Scientist: This site on the bifunctional protein PyrR mixes greasy side chains with lysines and acidic residues. How does an antibody Fv cover the one kind while accommodating the charges of the other?

The target: MASQILSKQDIGRLLDEIACKVVEQHQDEGTIYVIGIHTRGYPLAKRLAQRLKTLGKSVKIGALDITFYRDDLTMIDKKPVVKASKISPEIDDKVVLLVDDVIFTGRTVRAALCEIMDYGRPKRIELAVLIDRGGREVPIEATYVGKKVEVGRDYIVDVKLTEVDGTDGVWIFKRS

The starting Fv: VH: EVQLVESGGGLVKPGGSLKLSCAASGFRFRKYAMSWVRQTPEKRLEWVAMILNVNGNTYYPDSVKGRFTISRDNAKNTLYLQMSSLRSEDTAMYYCARTDFFWTLDYWGQGTLVTVSA VL: DIQMTQSPASQSASLGESVTITCLASQTIGYELAWYQQKPGKSPQLLIYAADDLEDGVPSRFSGSGSGTKFSFKISSLQAEDFVSYYCQQSRGNRVTFGGGTKLEIK

Folding the sequences together gives this model.
Amino acid sequence: MASQILSKQDIGRLLDEIACKVVEQHQDEGTIYVIGIHTRGYPLAKRLAQRLKTLGKSVKIGALDITFYRDDLTMIDKKPVVKASKISPEIDDKVVLLVDDVIFTGRTVRAALCEIMDYGRPKRIELAVLIDRGGREVPIEATYVGKKVEVGRDYIVDVKLTEVDGTDGVWIFKRS
Amino acid sequence: EVQLVESGGGLVKPGGSLKLSCAASGFRFRKYAMSWVRQTPEKRLEWVAMILNVNGNTYYPDSVKGRFTISRDNAKNTLYLQMSSLRSEDTAMYYCARTDFFWTLDYWGQGTLVTVSA
Amino acid sequence: DIQMTQSPASQSASLGESVTITCLASQTIGYELAWYQQKPGKSPQLLIYAADDLEDGVPSRFSGSGSGTKFSFKISSLQAEDFVSYYCQQSRGNRVTFGGGTKLEIK
Repeated sequence: MASQILSKQDIGRLLDEIACKVVEQHQDEGTIYVIGIHTRGYPLAKRLAQRLKTLGKSVKIGALDITFYRDDLTMIDKKPVVKASKISPEIDDKVVLLVDDVIFTGRTVRAALCEIMDYGRPKRIELAVLIDRGGREVPIEATYVGKKVEVGRDYIVDVKLTEVDGTDGVWIFKRS
Repeated sequence: EVQLVESGGGLVKPGGSLKLSCAASGFRFRKYAMSWVRQTPEKRLEWVAMILNVNGNTYYPDSVKGRFTISRDNAKNTLYLQMSSLRSEDTAMYYCARTDFFWTLDYWGQGTLVTVSA
Repeated sequence: DIQMTQSPASQSASLGESVTITCLASQTIGYELAWYQQKPGKSPQLLIYAADDLEDGVPSRFSGSGSGTKFSFKISSLQAEDFVSYYCQQSRGNRVTFGGGTKLEIK
């Protein structure tokens, strides 16, 4: 029932393509803030940042933990406790590139946007994802997409990265 | 130009208290997390406190938790470290540092010396 | 707390040689490692963040590598001003710890 939709080589090629598009869009920008959403967004952000540096861009790398910005009913009546975040407050008037492995409902990205706006007012926030699987529940779209797949809620899109999982690849499973 | 200037160090007896200050200039102080780091006579670096710009949350290692209090006054661009119940092992050069990506410390002051001895 | 084991504690080398300093973390810290240089009588200065990213203005002879638990810092073609002390730093989670330092001495 598992189907591999991206090999290691495919992931590399898609990151190369995304990096080229980012540079094309931001030729006049001095520094791009590349911020990965935990857990798998950060390794992808680092890989993408290295490609941007190779293409002549200055980059700063950060990470987000969105645990306390989730859309969770138990958190509605409580002031969220902001945990230590590893992003720079110098994002005012800068381009911020958020990176995640998969966009599904969009709720993870909404939480990341809320957290970023607590730190500053970027000129522009863009989103890069390896996979867009459809299934939006909020009006949020990635700026750069590696591969679009349309799968139902019965499916899992499983992104594995060497830094976390020991191997690179993307598989689709039907939920058992 | 980023500048961080520590003051308030000196000689103090065990069990005593001391308050350090760090005057910041050349950057938007209120936008940055700030840290205190000390360097012992053996040249070991020890992080001792951090305060976030957002919500004012503070973080400490176990070695100073309950004895040291970091605080900030954004209107005065000043960082503080209140130290109490001082011990001989707290003898060190105390640095004020600006915190950046991954809690790296991208600018450091010159330090202020704290000596704890009888 | 995550402990950082930095080695060697001291090392002698000649001008123009290359040296490598190692930091081992007691548990994975991903890429959350920085390297600092400290000249005598001065405060530390950030050289490398995120394991391998050079801070602006840092000469290209300095480099970092590694992830997880093992990290390396290399100086290629040593110059006279490089014979000073170096420290690694991890920042995983809500705590910061430093390695024990390495003093680099001219032979």

Colleague: Every structure and outcome here is a computed prediction, not an assay result. HC and LC mark the antibody's heavy and light chains, each numbered sequentially; unprefixed residues belong to the target.

Scientist: Does binding get better or worse with HC R98S?

Colleague: Worse, the prediction says. HC Arg98, in CDR-H3, only grazes Glu90, yet the serine variant cannot be placed reliably. So faint a contact hardly explains the loss.

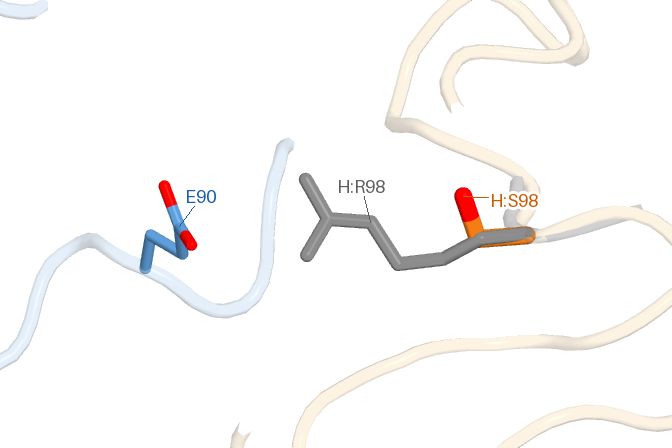
HC R98S overlaid on the earlier pose near Glu90, with the old side chain gray, the new orange and the target blue. Only one of the repeated predictions is pictured each time, with dashes for its possible hydrogen bonds; the text follows the consensus of the predictions, so the two can differ.

Scientist: Would HC K31N make a better or a worse binder?

Colleague: A worse one, as modelled. HC Lys31, in CDR-H1, rests against Pro89, and with asparagine the pose is uncertain. The shorter side chain may cover the proline less well.

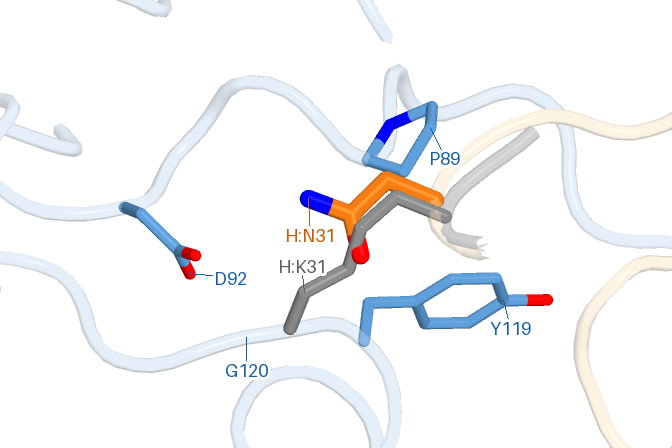
HC K31N overlaid on the earlier pose near Pro89 and Asp92.

Scientist: Is LC G93P bad news?

Colleague: Yes, predicted binding suffers. LC Gly93 brushes Lys86, while the proline variant finds no dependable pose. Proline may restrict the CDR-L3 backbone too much.

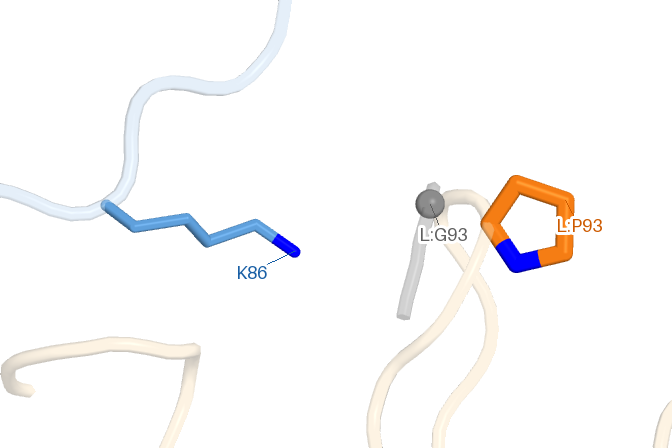
LC G93P overlaid on the earlier pose near Lys86.

Scientist: Which way does HC F102H go?

Colleague: Toward weaker predicted binding. HC Phe102, in CDR-H3, nestles against Tyr42, Ile61, Gly62 and Lys86; histidine leaves the pose in doubt. A smaller, polar ring probably suits this largely nonpolar patch poorly. The starting Fv remains the working design.

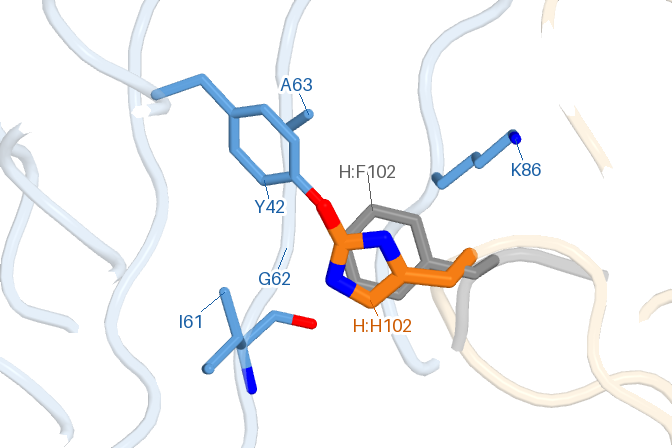
HC F102H with Tyr42, Ile61, Gly62 and Lys86.

Scientist: Does LC D53F give a better or a worse binder?

Colleague: A better one, by prediction, and it becomes the working design. In CDR-L2, LC Asp53 forms salt bridges with Lys46 and Lys53; phenylalanine instead lies against Ala49, Lys53 and Ile61. The pose shifts, bringing LC Tyr49 onto Ile61 and costing other Lys46 contacts. Covering nonpolar surface seems worth more here than the exposed charge pairs.

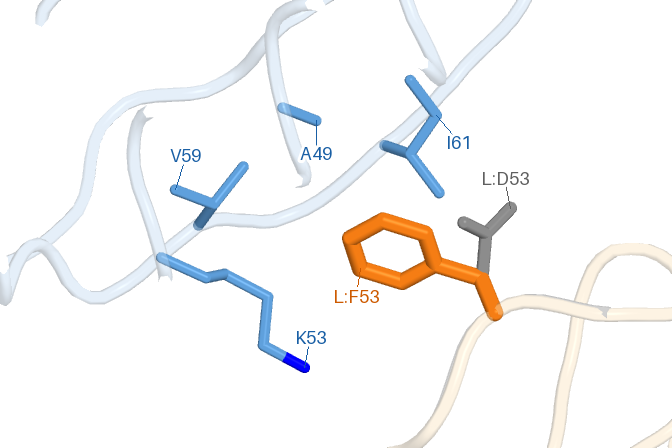
LC D53F with Ala49, Lys53 and Ile61, the old binder overlaid on the new pose.

Scientist: Does HC D100G hurt?

Colleague: No, predicted binding rises greatly, and the substitution is kept. HC Asp100 pairs with Lys60 and hydrogen-bonds to Ser88, whereas glycine just skims Lys86 and Ser88. HC Phe102 gains contact with Ile61 as HC Phe101 loses it. Those contacts don't explain so large a gain; perhaps glycine relaxes CDR-H3 or avoids burying a charge.

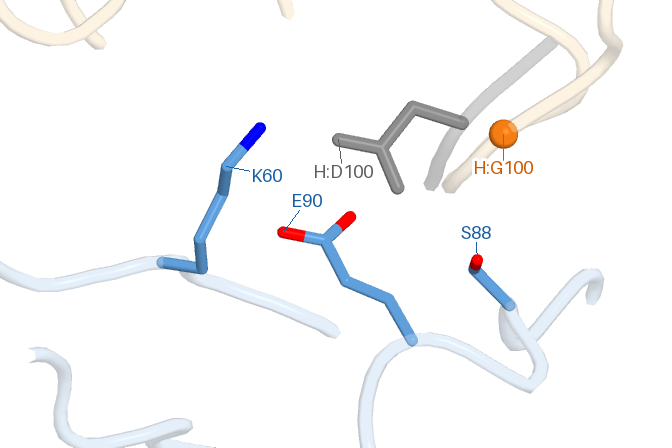
HC D100G with Lys60, Ser88 and Glu90.

Scientist: Better or worse with HC N53L?

Colleague: Most likely neither, as computed. Neither asparagine nor leucine at this CDR-H2 position holds a lasting target contact, though HC Phe102 slips off Ile61. It is not kept.

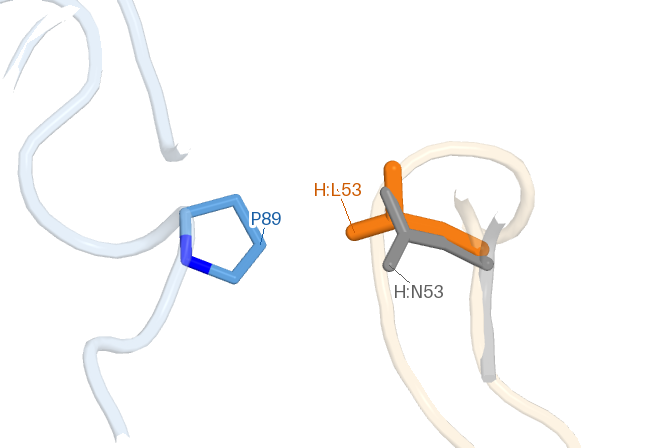
HC N53L near Pro89.

Scientist: What sort of binder does HC Y32M+A33D+N53L make?

Colleague: A better one in the prediction, and the new working design. HC Tyr32 touches Pro89 and hydrogen-bonds to the Glu90 backbone; methionine lies along Glu90 instead. HC Asp33 and HC Leu53 both reach Pro89, where their predecessors had no steady contact, while HC Lys31 leaves it. HC Arg28 gains hydrogen bonds to the Glu90 and Asp92 backbones, although it nears the like-charged Lys94. The group may fit this stretch more closely, but no single substitution can take the credit, and leucine alone was neutral.

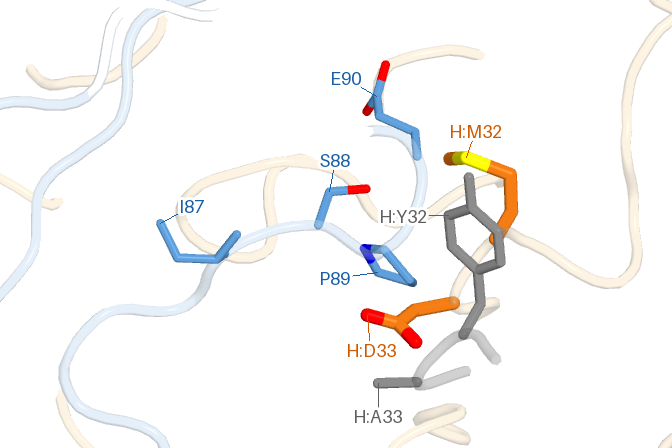
HC Y32M+A33D with Ser88, Pro89 and Glu90.

Scientist: Is HC D106F a setback?

Colleague: No, it is predicted to be neutral, and is left out. HC Asp106, in CDR-H3, pairs with Lys60 but sits near the negative Glu90. Phenylalanine simply leans on Lys60, so losing both attraction and repulsion may even out.

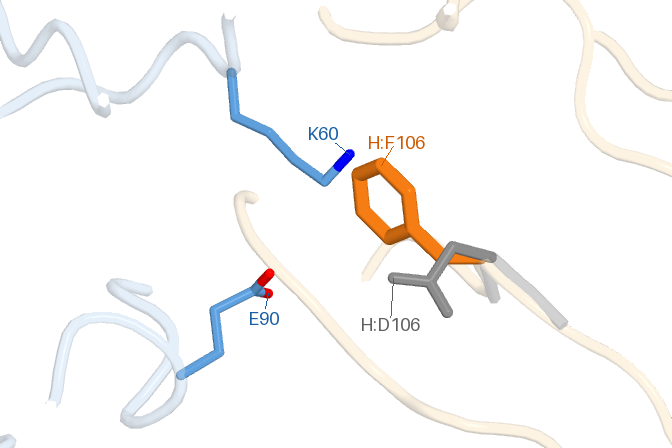
HC D106F with Lys60 and Glu90.

Scientist: Does binding improve or decline with HC W103Q?

Colleague: It is expected to decline, so tryptophan stays. HC Trp103 lies against Lys86, while glutamine touches Ser85 instead. Other residues pick up Lys86, but HC Arg28 and HC Lys31 lose hydrogen bonds to the Glu90 backbone. The broad ring probably helps seat CDR-H3.

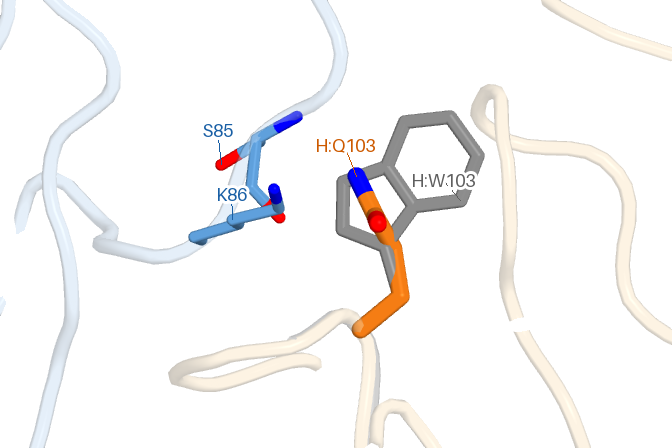
HC W103Q with Ser85 and Lys86.

Scientist: And is the binder better or worse for LC N94D?

Colleague: Neither; it stays comparable in the model and is not adopted. LC Asn94, in CDR-L3, has no persistent contact and aspartate only grazes Val82, suggesting a peripheral position.

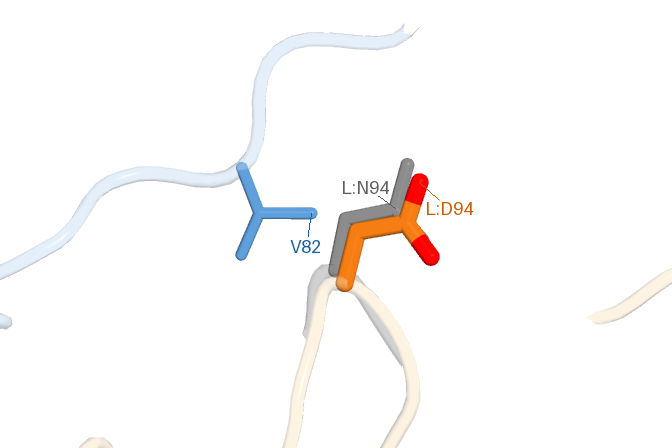
LC N94D near Val82.

Scientist: Does LC S91W spell trouble?

Colleague: Yes, predicted binding falls sharply, so serine stays. LC Ser91 makes a backbone hydrogen bond with Lys86, whereas tryptophan keeps no steady target contact. HC Arg28 also loses its hydrogen bonds to Glu90 and Asp92. The bulk may disturb how the loops sit.

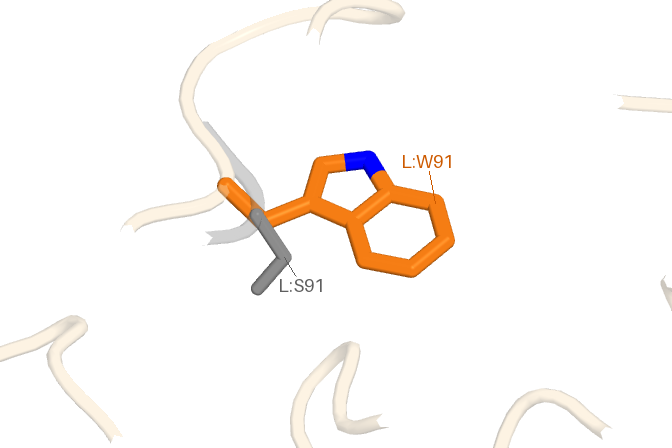
LC S91W, with no target residue close enough to draw.

Scientist: Stronger or weaker with LC D52R?

Colleague: Far weaker, as predicted, and it is dropped. LC Asp52, in CDR-L2, forms a salt bridge with Lys46, and the arginine variant has no trustworthy pose. Facing a lysine with another positive charge is the likely cause.

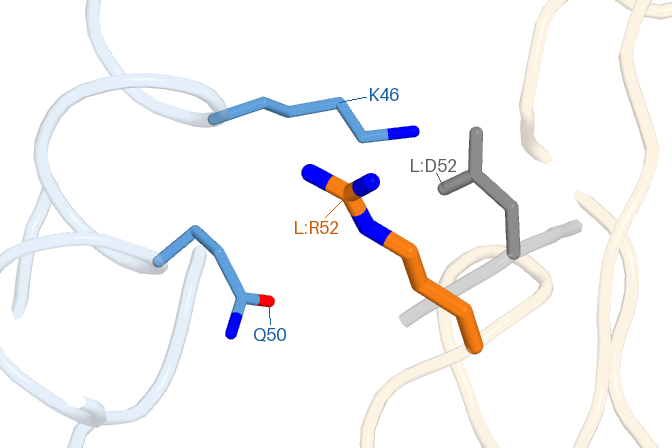
LC D52R with Lys46 and Gln50.

Scientist: How does the binder fare with LC E55D?

Colleague: About the same by prediction, and glutamate stays. LC Glu55 reaches Lys60, while the shorter aspartate holds no contact. That salt bridge appears dispensable, perhaps because HC Asp106 also pairs with Lys60.

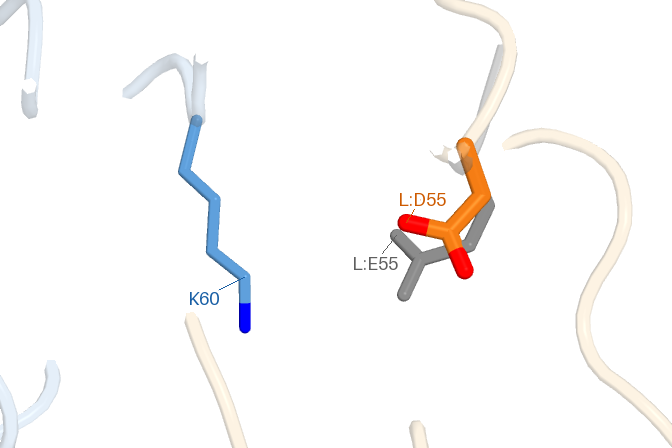
LC E55D near Lys60.

Scientist: Is HC M32Y+W103Q with LC F53D bad news?

Colleague: Yes, modelled binding drops steeply, and none is kept. The pose shifts. HC position 32 moves from Glu90 to Pro89, and HC Gln103 touches Ala84 and hydrogen-bonds to Lys86 in place of the ring contact. LC Asp53 regains its salt bridges with Lys46 and Lys53 and still touches Ile61, but loses Ala49. HC Arg28 gives up its hydrogen bonds to Glu90 and Asp92. The loss fits the earlier trials at HC 103 and LC 53, though the blame cannot be divided.

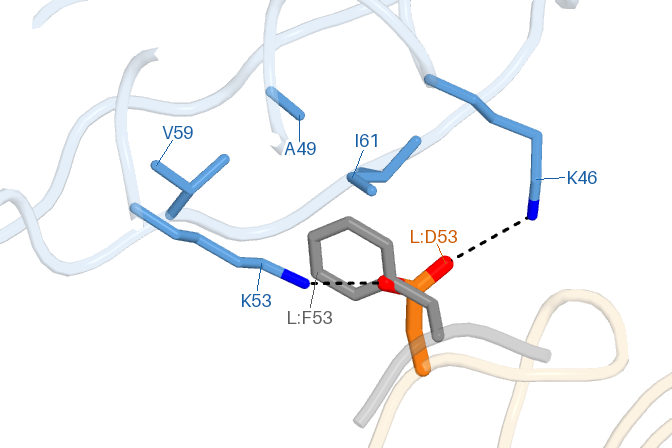
LC F53D with Lys46, Ala49, Lys53 and Ile61.

Scientist: Better or worse with LC L54E?

Colleague: Neither, according to the prediction, so leucine stays. Both residues hydrogen-bond to Lys53 through their own backbone, which probably makes the side chain matter little. LC Phe53 adds a contact with Val59.

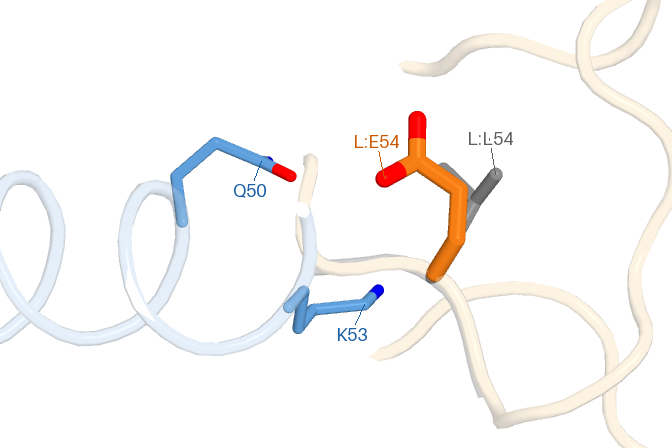
LC L54E with Gln50 and Lys53.

Scientist: Which design comes out best overall?

Colleague: The one carrying LC D53F and HC Y32M+A33D+N53L+D100G. It is predicted to bind far better than the start, with a confidently modelled interface.

Its sequence: VH: EVQLVESGGGLVKPGGSLKLSCAASGFRFRKMDMSWVRQTPEKRLEWVAMILLVNGNTYYPDSVKGRFTISRDNAKNTLYLQMSSLRSEDTAMYYCARTGFFWTLDYWGQGTLVTVSA VL: DIQMTQSPASQSASLGESVTITCLASQTIGYELAWYQQKPGKSPQLLIYAADFLEDGVPSRFSGSGSGTKFSFKISSLQAEDFVSYYCQQSRGNRVTFGGGTKLEIK

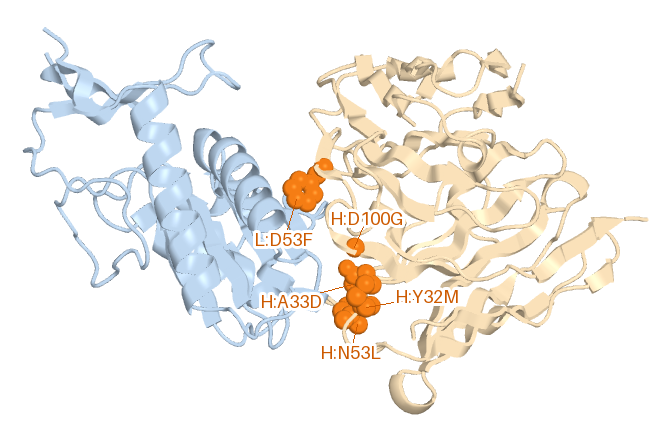
The final complex, with the target pale blue, the binder pale orange and the substituted side chains as orange spheres.

Scientist: So what does this target want from a binder?

Colleague: The predictions favor an aromatic center: HC Phe101 against Tyr33, Ile35 and Ile91, HC Phe102 against Tyr42 and Ile61, and HC Trp103 on Lys86, with glycine at HC 100. LC 53 does better with a hydrophobic ring over Ala49 and Ile61 than with an acid. HC Met32, HC Asp33 and HC Leu53 are favored as a set around Pro89 and Glu90, with HC Arg28 and HC Lys31 holding the nearby backbone.

Charge pairs appear unequal. The predictions favor an acid at LC 52 facing Lys46, while either salt bridge to Lys60 can go singly. They disfavor polar replacements for HC Phe102 or HC Trp103, shortening HC Lys31 or HC Arg98, bulk at LC 91, proline at LC 93 and a positive charge at LC 52.